Nanobody design against a bacterial Rrf2 family transcriptional regulator

The starting design is a 125-residue nanobody that meets its target, an Rrf2 family transcriptional regulator, with all three CDR loops and part of its framework. The structures, like the effects of each sequence change, are inferred by computation and not measured.

Target sequence: MFSQTTEYALRAMSCLALAPDQLVPTTTLAAMTKVPTNYLAKVLQQLAAANMITGRRGVGGGYRLARPADSITLLEIVNTVGTLQRITTCPLGLPNHGPNLCPLHRSMDNAAAAVIKMFDGVTLKNLIDQPNSLNKPLCDARATQDITVHGTLRVRNGVAVG

Starting design: QVQLVESGGGVVQPGRSLRLSCAASGSVDSIYRMGWYRQAPGKQRELVASIGLETDTANYADSVKGRFTISRDNSKNTMYLQMNSLKPEDTAVYYCYATLRLPGPGSRFRSDLYWGQGTQVTVSS

Backbone model:
């Protein structure tokens, strides 16, 4: 359903949402997300080009969300690094289809519409506020050591402390 | 690229209702999400409600669920927030916002966020 790039983008954005006011170094974020560093660098470049994250290069640099976590939906992230779209015209181009979808592409469009609606209904803030986030963490916080996480949790030595 | 103008704020008693409006102008065809934030004195700005223009999927803060309703005009240029059963805790400056999806140089898209000027809502006896 989702490409590896899309998966990695969603992980990266979710982990950045835990520390919305700090720059997170790429090496720290790679450890938090379990994404290979070279791959993560490519994903972060796409997210930065789309103004989803902002950052600073060099020693002491890193990335943070460019906008509030409650303004960023999962659908927006998916469509930044990939494509999840409705099917509006029949791909076969057959004359007898006209403006309507055949039963196959109608079923495919219905599935796409359901996923689009689902992800448009979930923000990054919704994720970090969910009841099980402390017991089923979004990120491997053991890599952060003493990062202060604003919002609903703090992370220290891989364990949520606040 | 977009101007957002709020209206409908005011002073009301607890339990009463207000309806905020946000009129958008400019590059309105690029808007893909609109909504409302609020900021009470000494607090950070927080999301109240938002709506995706493609899906009409609404999101609400837990504190306003069941009391506030976000909607938009069929023209897609004006968004509303119906605020029922107002409480003193709802006192804040309410800001309309819009997120645009624009073509970027050499890239697929760029996302930008725009704010209105804000409208004051005061709920007190």
């Amino acid at each position: 359903m989702f490409s590896q790039t899309t998966e990695y983008a969603l992980r990266a954005m979710s982990c950045l949402a835990l520390a919305p006011d700090q720059l997170v170094p790429t090496t720290t974020l790679a450890a938090m997300t379990k994404v290979p560093t070279n791959y993560l660098a490519k994903v972060l470049q796409q997210l930065a080009a789309a103004n989803m994250i902002t950052g600073r290069r060099g020693v002491g640099g890193g990335y943070r969300l460019a906008r509030p976590a409650d303004s960023i939906t999962l659908l927006e992230i998916v469509n930044t690094v990939g494509t999840l779209q409705r099917i509006t015209t029949c791909p076969l181009g057959l004359p007898n289809h006209g403006p309507n979808l055949c039963p196959l592409h109608r079923s495919m469009d219905n599935a796409a519409a359901a996923v689009i609606k689902m992800f448009d209904g979930v923000t990054l803030k919704n994720l970090i506020d969910q009841p099980n986030s402390l017991n089923k963490p979004l990120c491997d916080a053991r890599a952060t050591q003493d990062i202060t996480v604003h919002g609903t949790l703090r992370v220290r030595n891989g364990v949520a402390v606040g | 690229q977009v101007q957002l103008v709020e209206s409908g704020g005011g002073v009301v008693q607890p339990g009463r209702s207000l309806r905020l409006s946000c009129a958008a102008s400019g590059s309105v065809d690029s808007i893909y999400r609109m909504g409302w934030y609020r900021q009470a004195p000494g607090k950070q700005r927080e999301l109240v409600a938002s709506i995706g223009l493609e899906t009409d999927t609404a999101n609400y803060a837990d504190s306003v669920k069941g009391r506030f309703t976000i909607s938009r005009d069929n023209s897609k240029n004006t968004m509303y927030l119906q605020m029922n059963s107002l409480k003193p805790e709802d006192t804040a400056v309410y800001y309309c916002y819009a997120t645009l999806r624009l073509p970027g140089p050499g890239s697929r898209f760029r996302s930008d966020l725009y704010w209105g000027q804000g409208t004051q809502v005061t709920v007190s006896s």

Residues are numbered sequentially along each chain, not by an antibody scheme. The binder's Arg33 (CDR1) and Thr55 (CDR2) converge on Asp120 in a target helix. Framework residues Tyr37 and Leu47 hold the target's Asp70, while CDR3 reaches its Ala50, Asn51, Arg67, Glu76 and Asn79. Each trial makes one or more swaps in the parent, the best design so far, and is compared with it.

Trial 1 is N59Y/L113T. Asn59 in CDR2 lies against target Gly121 and hydrogen-bonds to its backbone, and Leu113 in CDR3 rests on target Arg67. The variant shows far poorer predicted binding. No reliable complex emerges, so its contacts cannot be read and neither swap can be singled out.

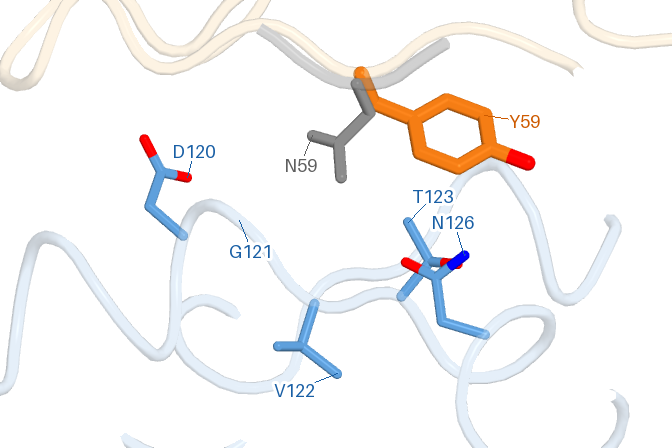
N59Y beside target Asp120, Gly121, Thr123 and Asn126, with the old side chain gray, the new one orange and target residues blue. Each close-up shows one of several predicted models, with close polar atoms joined by dashes; the text counts only contacts that most of the models share.

Trial 2 is Y32S. Tyr32 in CDR1 leans on target Glu76 and hydrogen-bonds to it. If this swap is made, predicted binding is comparable. The serine has no consistent partner, and binder Asn59 stops packing on Gly121, so the tyrosine's contact appears to contribute little. The parent is kept.

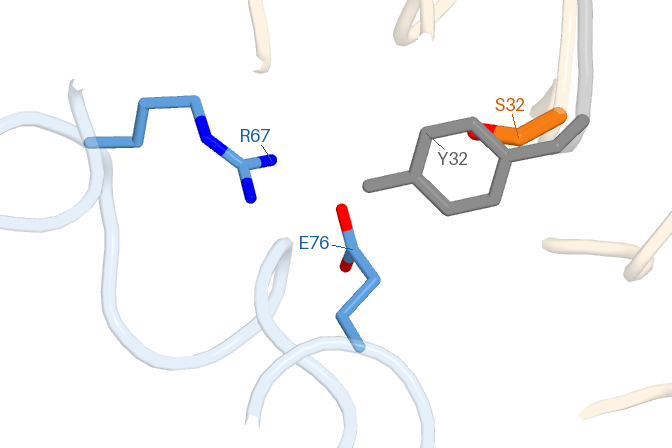
Y32S with target Arg67 and Glu76.

Trial 3 is R101F/R108S, both in CDR3. Arg101 lies along target Asn79 and hydrogen-bonds to its backbone, while Arg108 has no regular contact. Predicted affinity following these swaps decreases. Phe101 settles against target Glu76 and Asn79, and Ser108 grazes Thr80. Losing the hydrogen bond may matter, as may removing two positive charges near an acidic residue, but the swaps are not separated here.

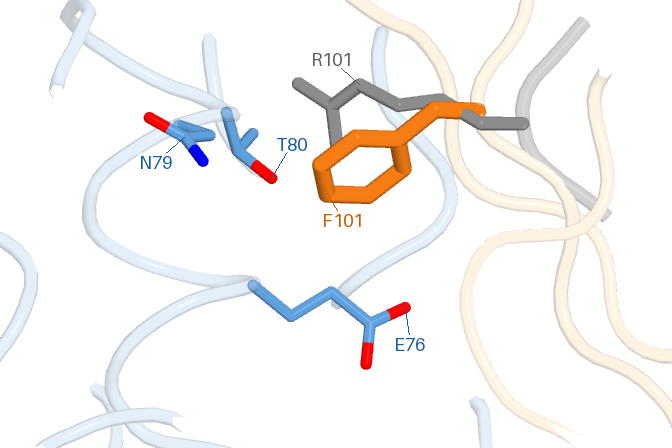
R101F with target Glu76, Asn79 and Thr80.

Trial 4 is R110Y. Arg110 in CDR3 sits against Asn51 in a target loop. With this swap, the complex is expected to form about as readily. Tyrosine takes over the same contact, although binder Asp112 loses its hydrogen bond to Asn51 and Asn59 its packing on Gly121. The site seems not to require a charge. The swap is not kept.

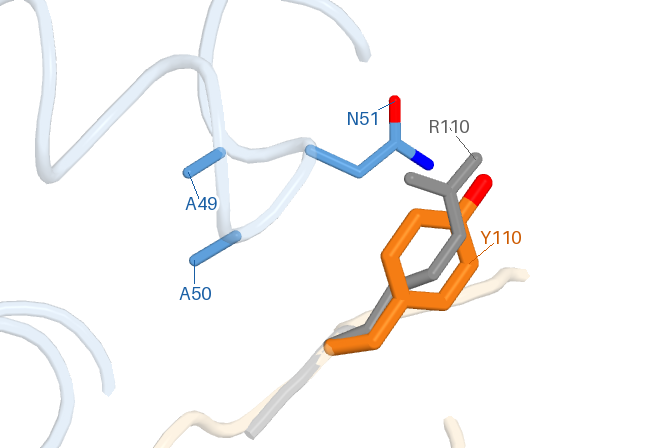
R110Y with target Ala49, Ala50 and Asn51.

Trial 5 is T57A. Thr57 in CDR2 only brushes target Lys117, Asp120 and Gly121. Applied to the parent, the swap is predicted to favor binding. Ala57 packs against Asp120, while binder Thr55 comes off Ile116 and Asn59 stops packing on Gly121. The smaller side chain probably lets the loop sit more snugly at Asp120. This variant becomes the parent.

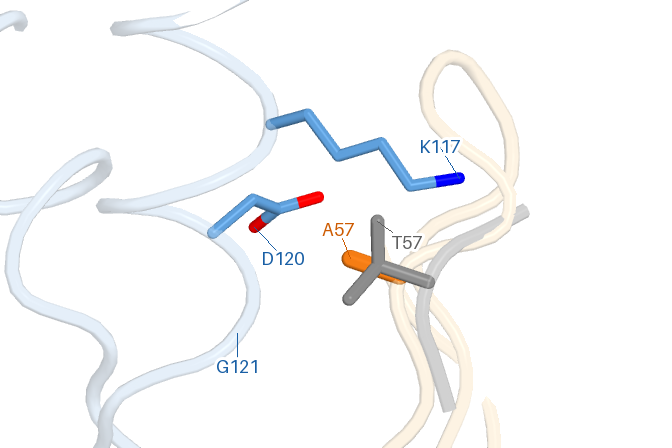
T57A with target Lys117, Asp120 and Gly121.

Trial 6 is T55N/S111N. Thr55 lies against target Asp120 and hydrogen-bonds to it, with a backbone bond to Lys117. Ser111 in CDR3 bonds through its backbone to target Ala50 and Asn51, and also bonds to Arg67 and Glu76. For this variant, predicted binding deteriorates sharply. Asn55 keeps Asp120 but loses Lys117. Asn111 keeps the backbone bonds and adds one to Ala50, but trades Arg67 and Glu76 for Met52 and Thr80. The larger amides may fit poorly, and either could be responsible.

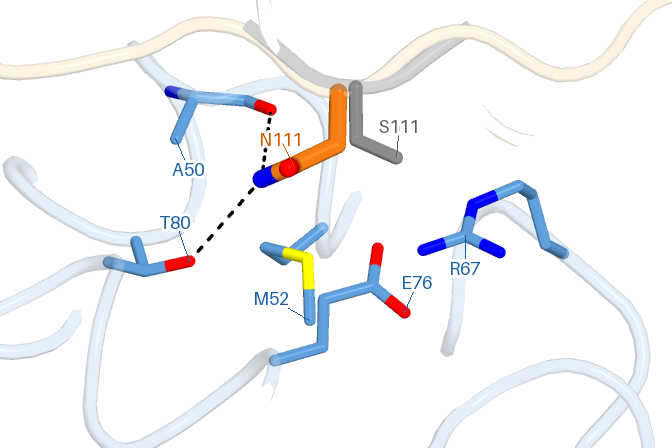
S111N with target Ala50, Met52, Arg67, Glu76 and Thr80.

Trial 7 is R33H. Arg33 rests on target Thr73, forms a salt bridge with Asp120 and hydrogen-bonds to that residue's backbone. The variant shows much poorer modelled binding. His33 lies against target Ser71 and Thr73, but both links to Asp120 are gone. Histidine is shorter and mostly uncharged, which likely explains the loss, and new contacts from binder Tyr32 and Glu54 to target Leu75 do not compensate.

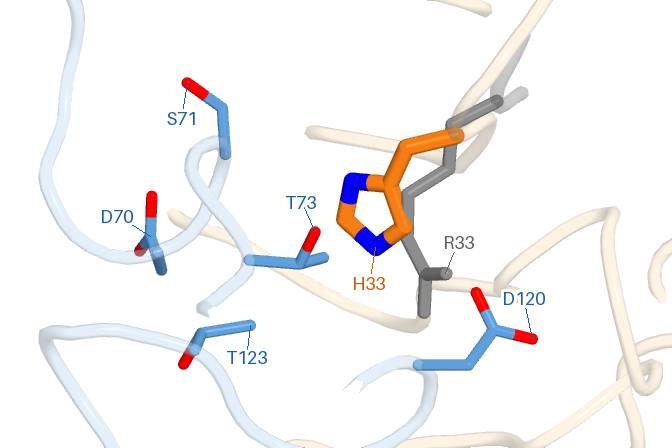
R33H with target Asp70, Ser71, Thr73 and Asp120.

Trial 8 is N59G/R110N. In this parent, Asn59 hydrogen-bonds to target Asn126 and the Gly121 backbone, and Arg110 lies against target Ala50 and Asn51. If these swaps are made, binding is expected to be far poorer. Gly59 has no lasting contact, Asn110 just skims target Arg67, and binder Ser111 loses its bonds to Ala50, Asn51 and Arg67. Both loops appear to loosen, with each swap's share unknown.

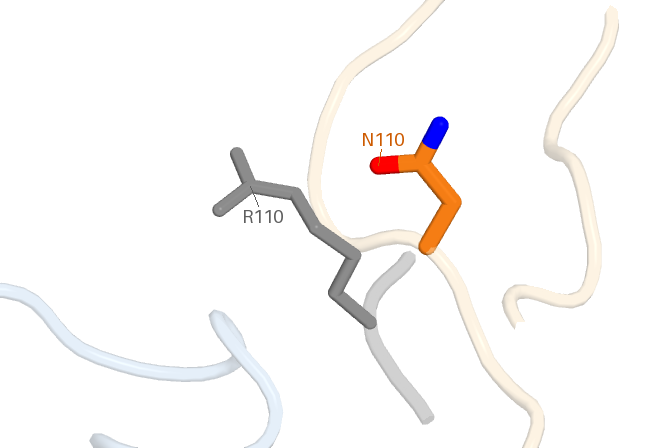
R110N, with the old binder overlaid on the new pose and no target residue near enough to draw.

Trial 9 is G52P. Gly52 in CDR2 makes only glancing contact with target Asp120. Predicted affinity following the swap falls steeply. Pro52 presses against Asp120, but binder Thr55 loses both its hydrogen bond and its packing there. The rigid ring probably crowds the aspartate or reshapes the loop, displacing a more useful contact.

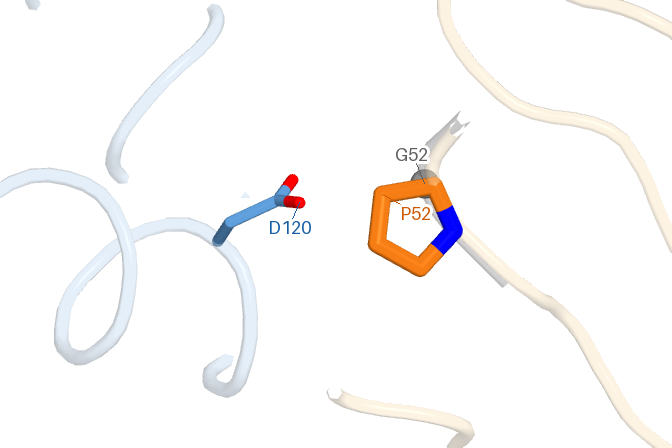
G52P with target Asp120.

Trial 10 is R101Y. Arg101 hydrogen-bonds to the backbone of target Asn79. With this swap, the complex is predicted to form less readily. Tyr101 hardly reaches Asn79, and a new contact between binder Phe109 and target Thr80 does not make up for it. Taken with trial 3, this suggests that a long, flexible, charged donor suits the site better than an aromatic ring.

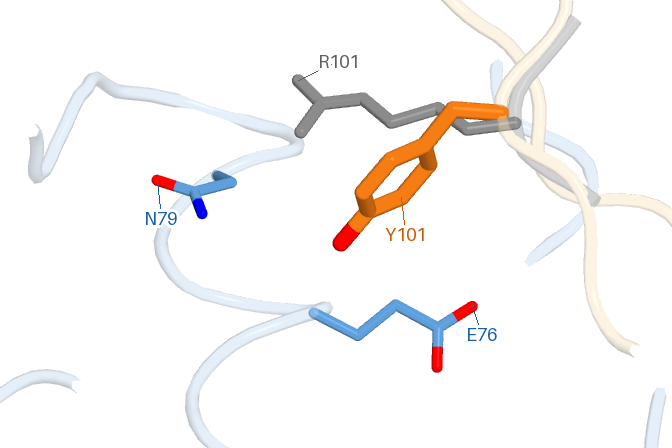
R101Y with target Glu76 and Asn79.

Trial 11 is G52S/Y97R. Gly52 is at the edge of target Asp120, and Tyr97 in CDR3 lightly touches target Ser71. Applied to the parent, the pair strongly disfavors binding in the prediction. The binder finds no dependable placement. Position 52 may lack room for a side chain, or the new charge at 97 may be disruptive, but there are no contacts to judge by.

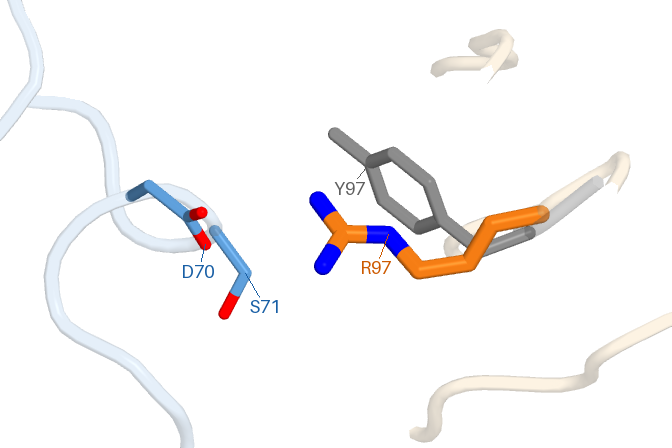
Y97R with target Asp70 and Ser71.

Trial 12 is T55I/T99W. Thr55 hydrogen-bonds to target Asp120 and Lys117, and Thr99 in CDR3 grazes target Arg67 and Ser71. For this variant, predicted binding deteriorates greatly. The modelled complex is too uncertain to interpret. Isoleucine has no hydroxyl to offer Asp120 and tryptophan adds considerable bulk, so either is a plausible cause.

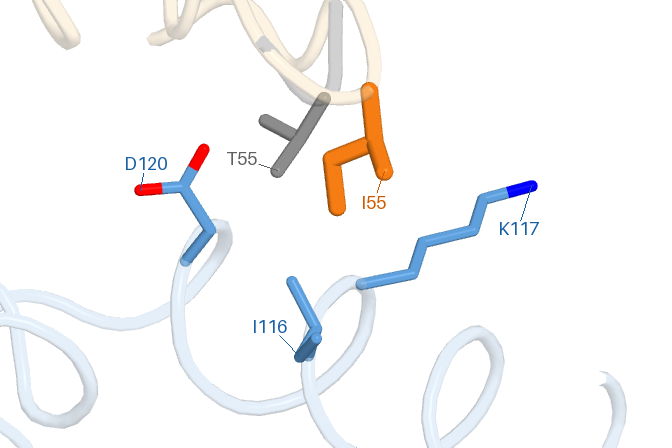
T55I with target Ile116, Lys117 and Asp120.

Trial 13 is A58T/R110Y. Ala58 in CDR2 brushes target Gly121, and Arg110 lies against target Ala50 and Asn51. The variant shows better predicted binding. Thr58 remains only lightly in touch with Gly121, Tyr110 packs on Asn51, and binder Asp112 loses its bond to Asn51. These contacts do not explain the gain. R110Y alone was neutral in an earlier parent and A58T has not been tried alone, so the credit stays with the pair. This variant becomes the parent.

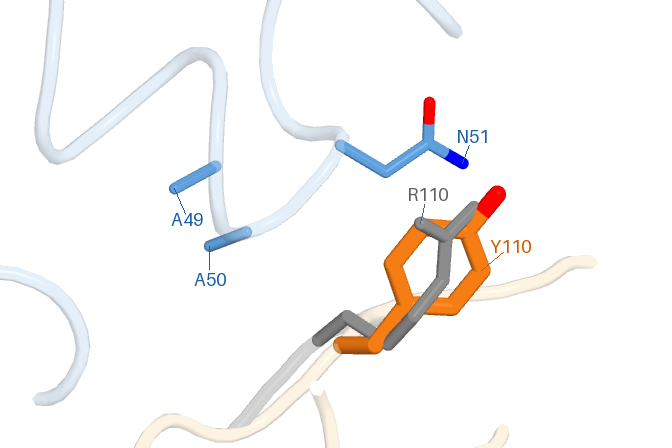
R110Y with target Ala49, Ala50 and Asn51.

Trial 14 is S111T. Ser111 makes backbone bonds to target Ala50 and Asn51, plus hydrogen bonds to Arg67 and Glu76. If this swap is made, predicted binding is comparable. Thr111 retains the backbone bonds and adds another bond to Ala50, but lets go of Arg67 and Glu76. Those two links therefore seem replaceable when the side chain stays small. The parent is kept.

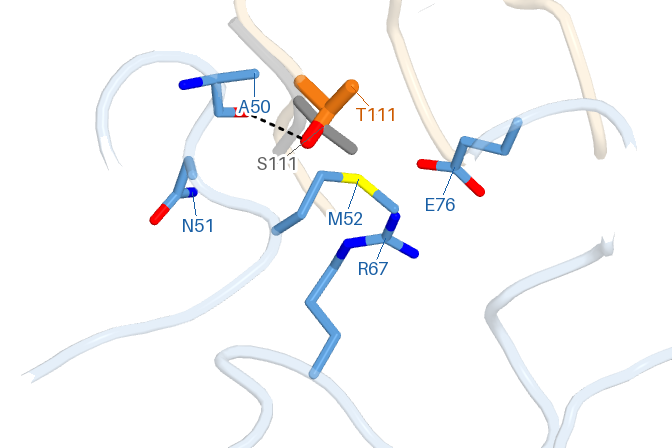
S111T with target Ala50, Asn51, Arg67 and Glu76.

Trial 15 is N59L. Asn59 hydrogen-bonds to target Asn126 and the Gly121 backbone. Computed affinity following the swap decreases. Leu59 rests on target Gly121 and Thr123, and binder Ala57 loses contact with Lys117. Leucine is similar in size but has no amide, so this polar spot apparently rewards hydrogen bonds over packing. The paired swaps to tyrosine and glycine are consistent with that reading.

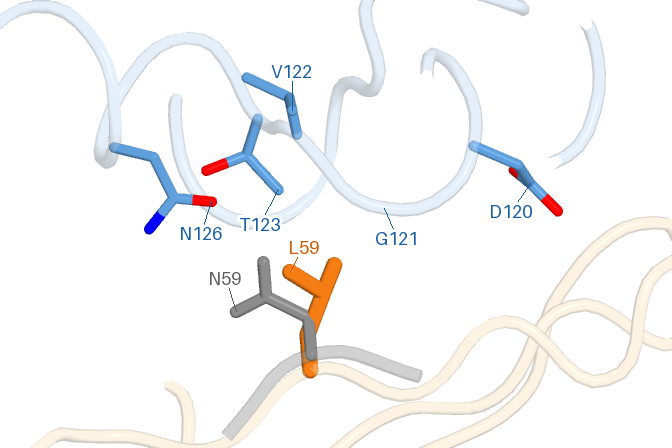
N59L with target Gly121, Thr123 and Asn126.

The best design overall comes from trial 13 and carries T57A/A58T/R110Y. It is predicted to bind better than the starting design, and its interface is modelled with confidence.

Final design: QVQLVESGGGVVQPGRSLRLSCAASGSVDSIYRMGWYRQAPGKQRELVASIGLETDATNYADSVKGRFTISRDNSKNTMYLQMNSLKPEDTAVYYCYATLRLPGPGSRFYSDLYWGQGTQVTVSS

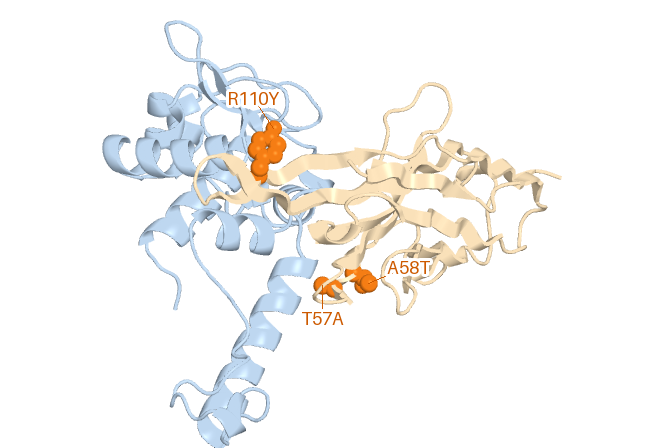
The final complex, with the target pale blue, the binder pale orange and side chains that differ from the start as orange spheres.

The predictions favor a binder built around the target's Asp120, with arginine at binder position 33 for the salt bridge, glycine at 52 and a compact alanine at 57. Thr55 also bonds to this aspartate and is worth keeping, though it was only changed in pairs. Asparagine at 59 and arginine at 101 supply hydrogen bonds to the target backbone. Position 111 takes a small hydroxyl side chain, serine or threonine, with its backbone bonded to target Ala50 and Asn51. Thr58 and Tyr110 are favored together, position 32 tolerates serine, and the framework contacts with target Asp70 remain untested. The swaps to avoid are histidine at 33, proline at 52, leucine at 59 and aromatics at 101, each of which gives up a polar bond to the target that new packing does not repay.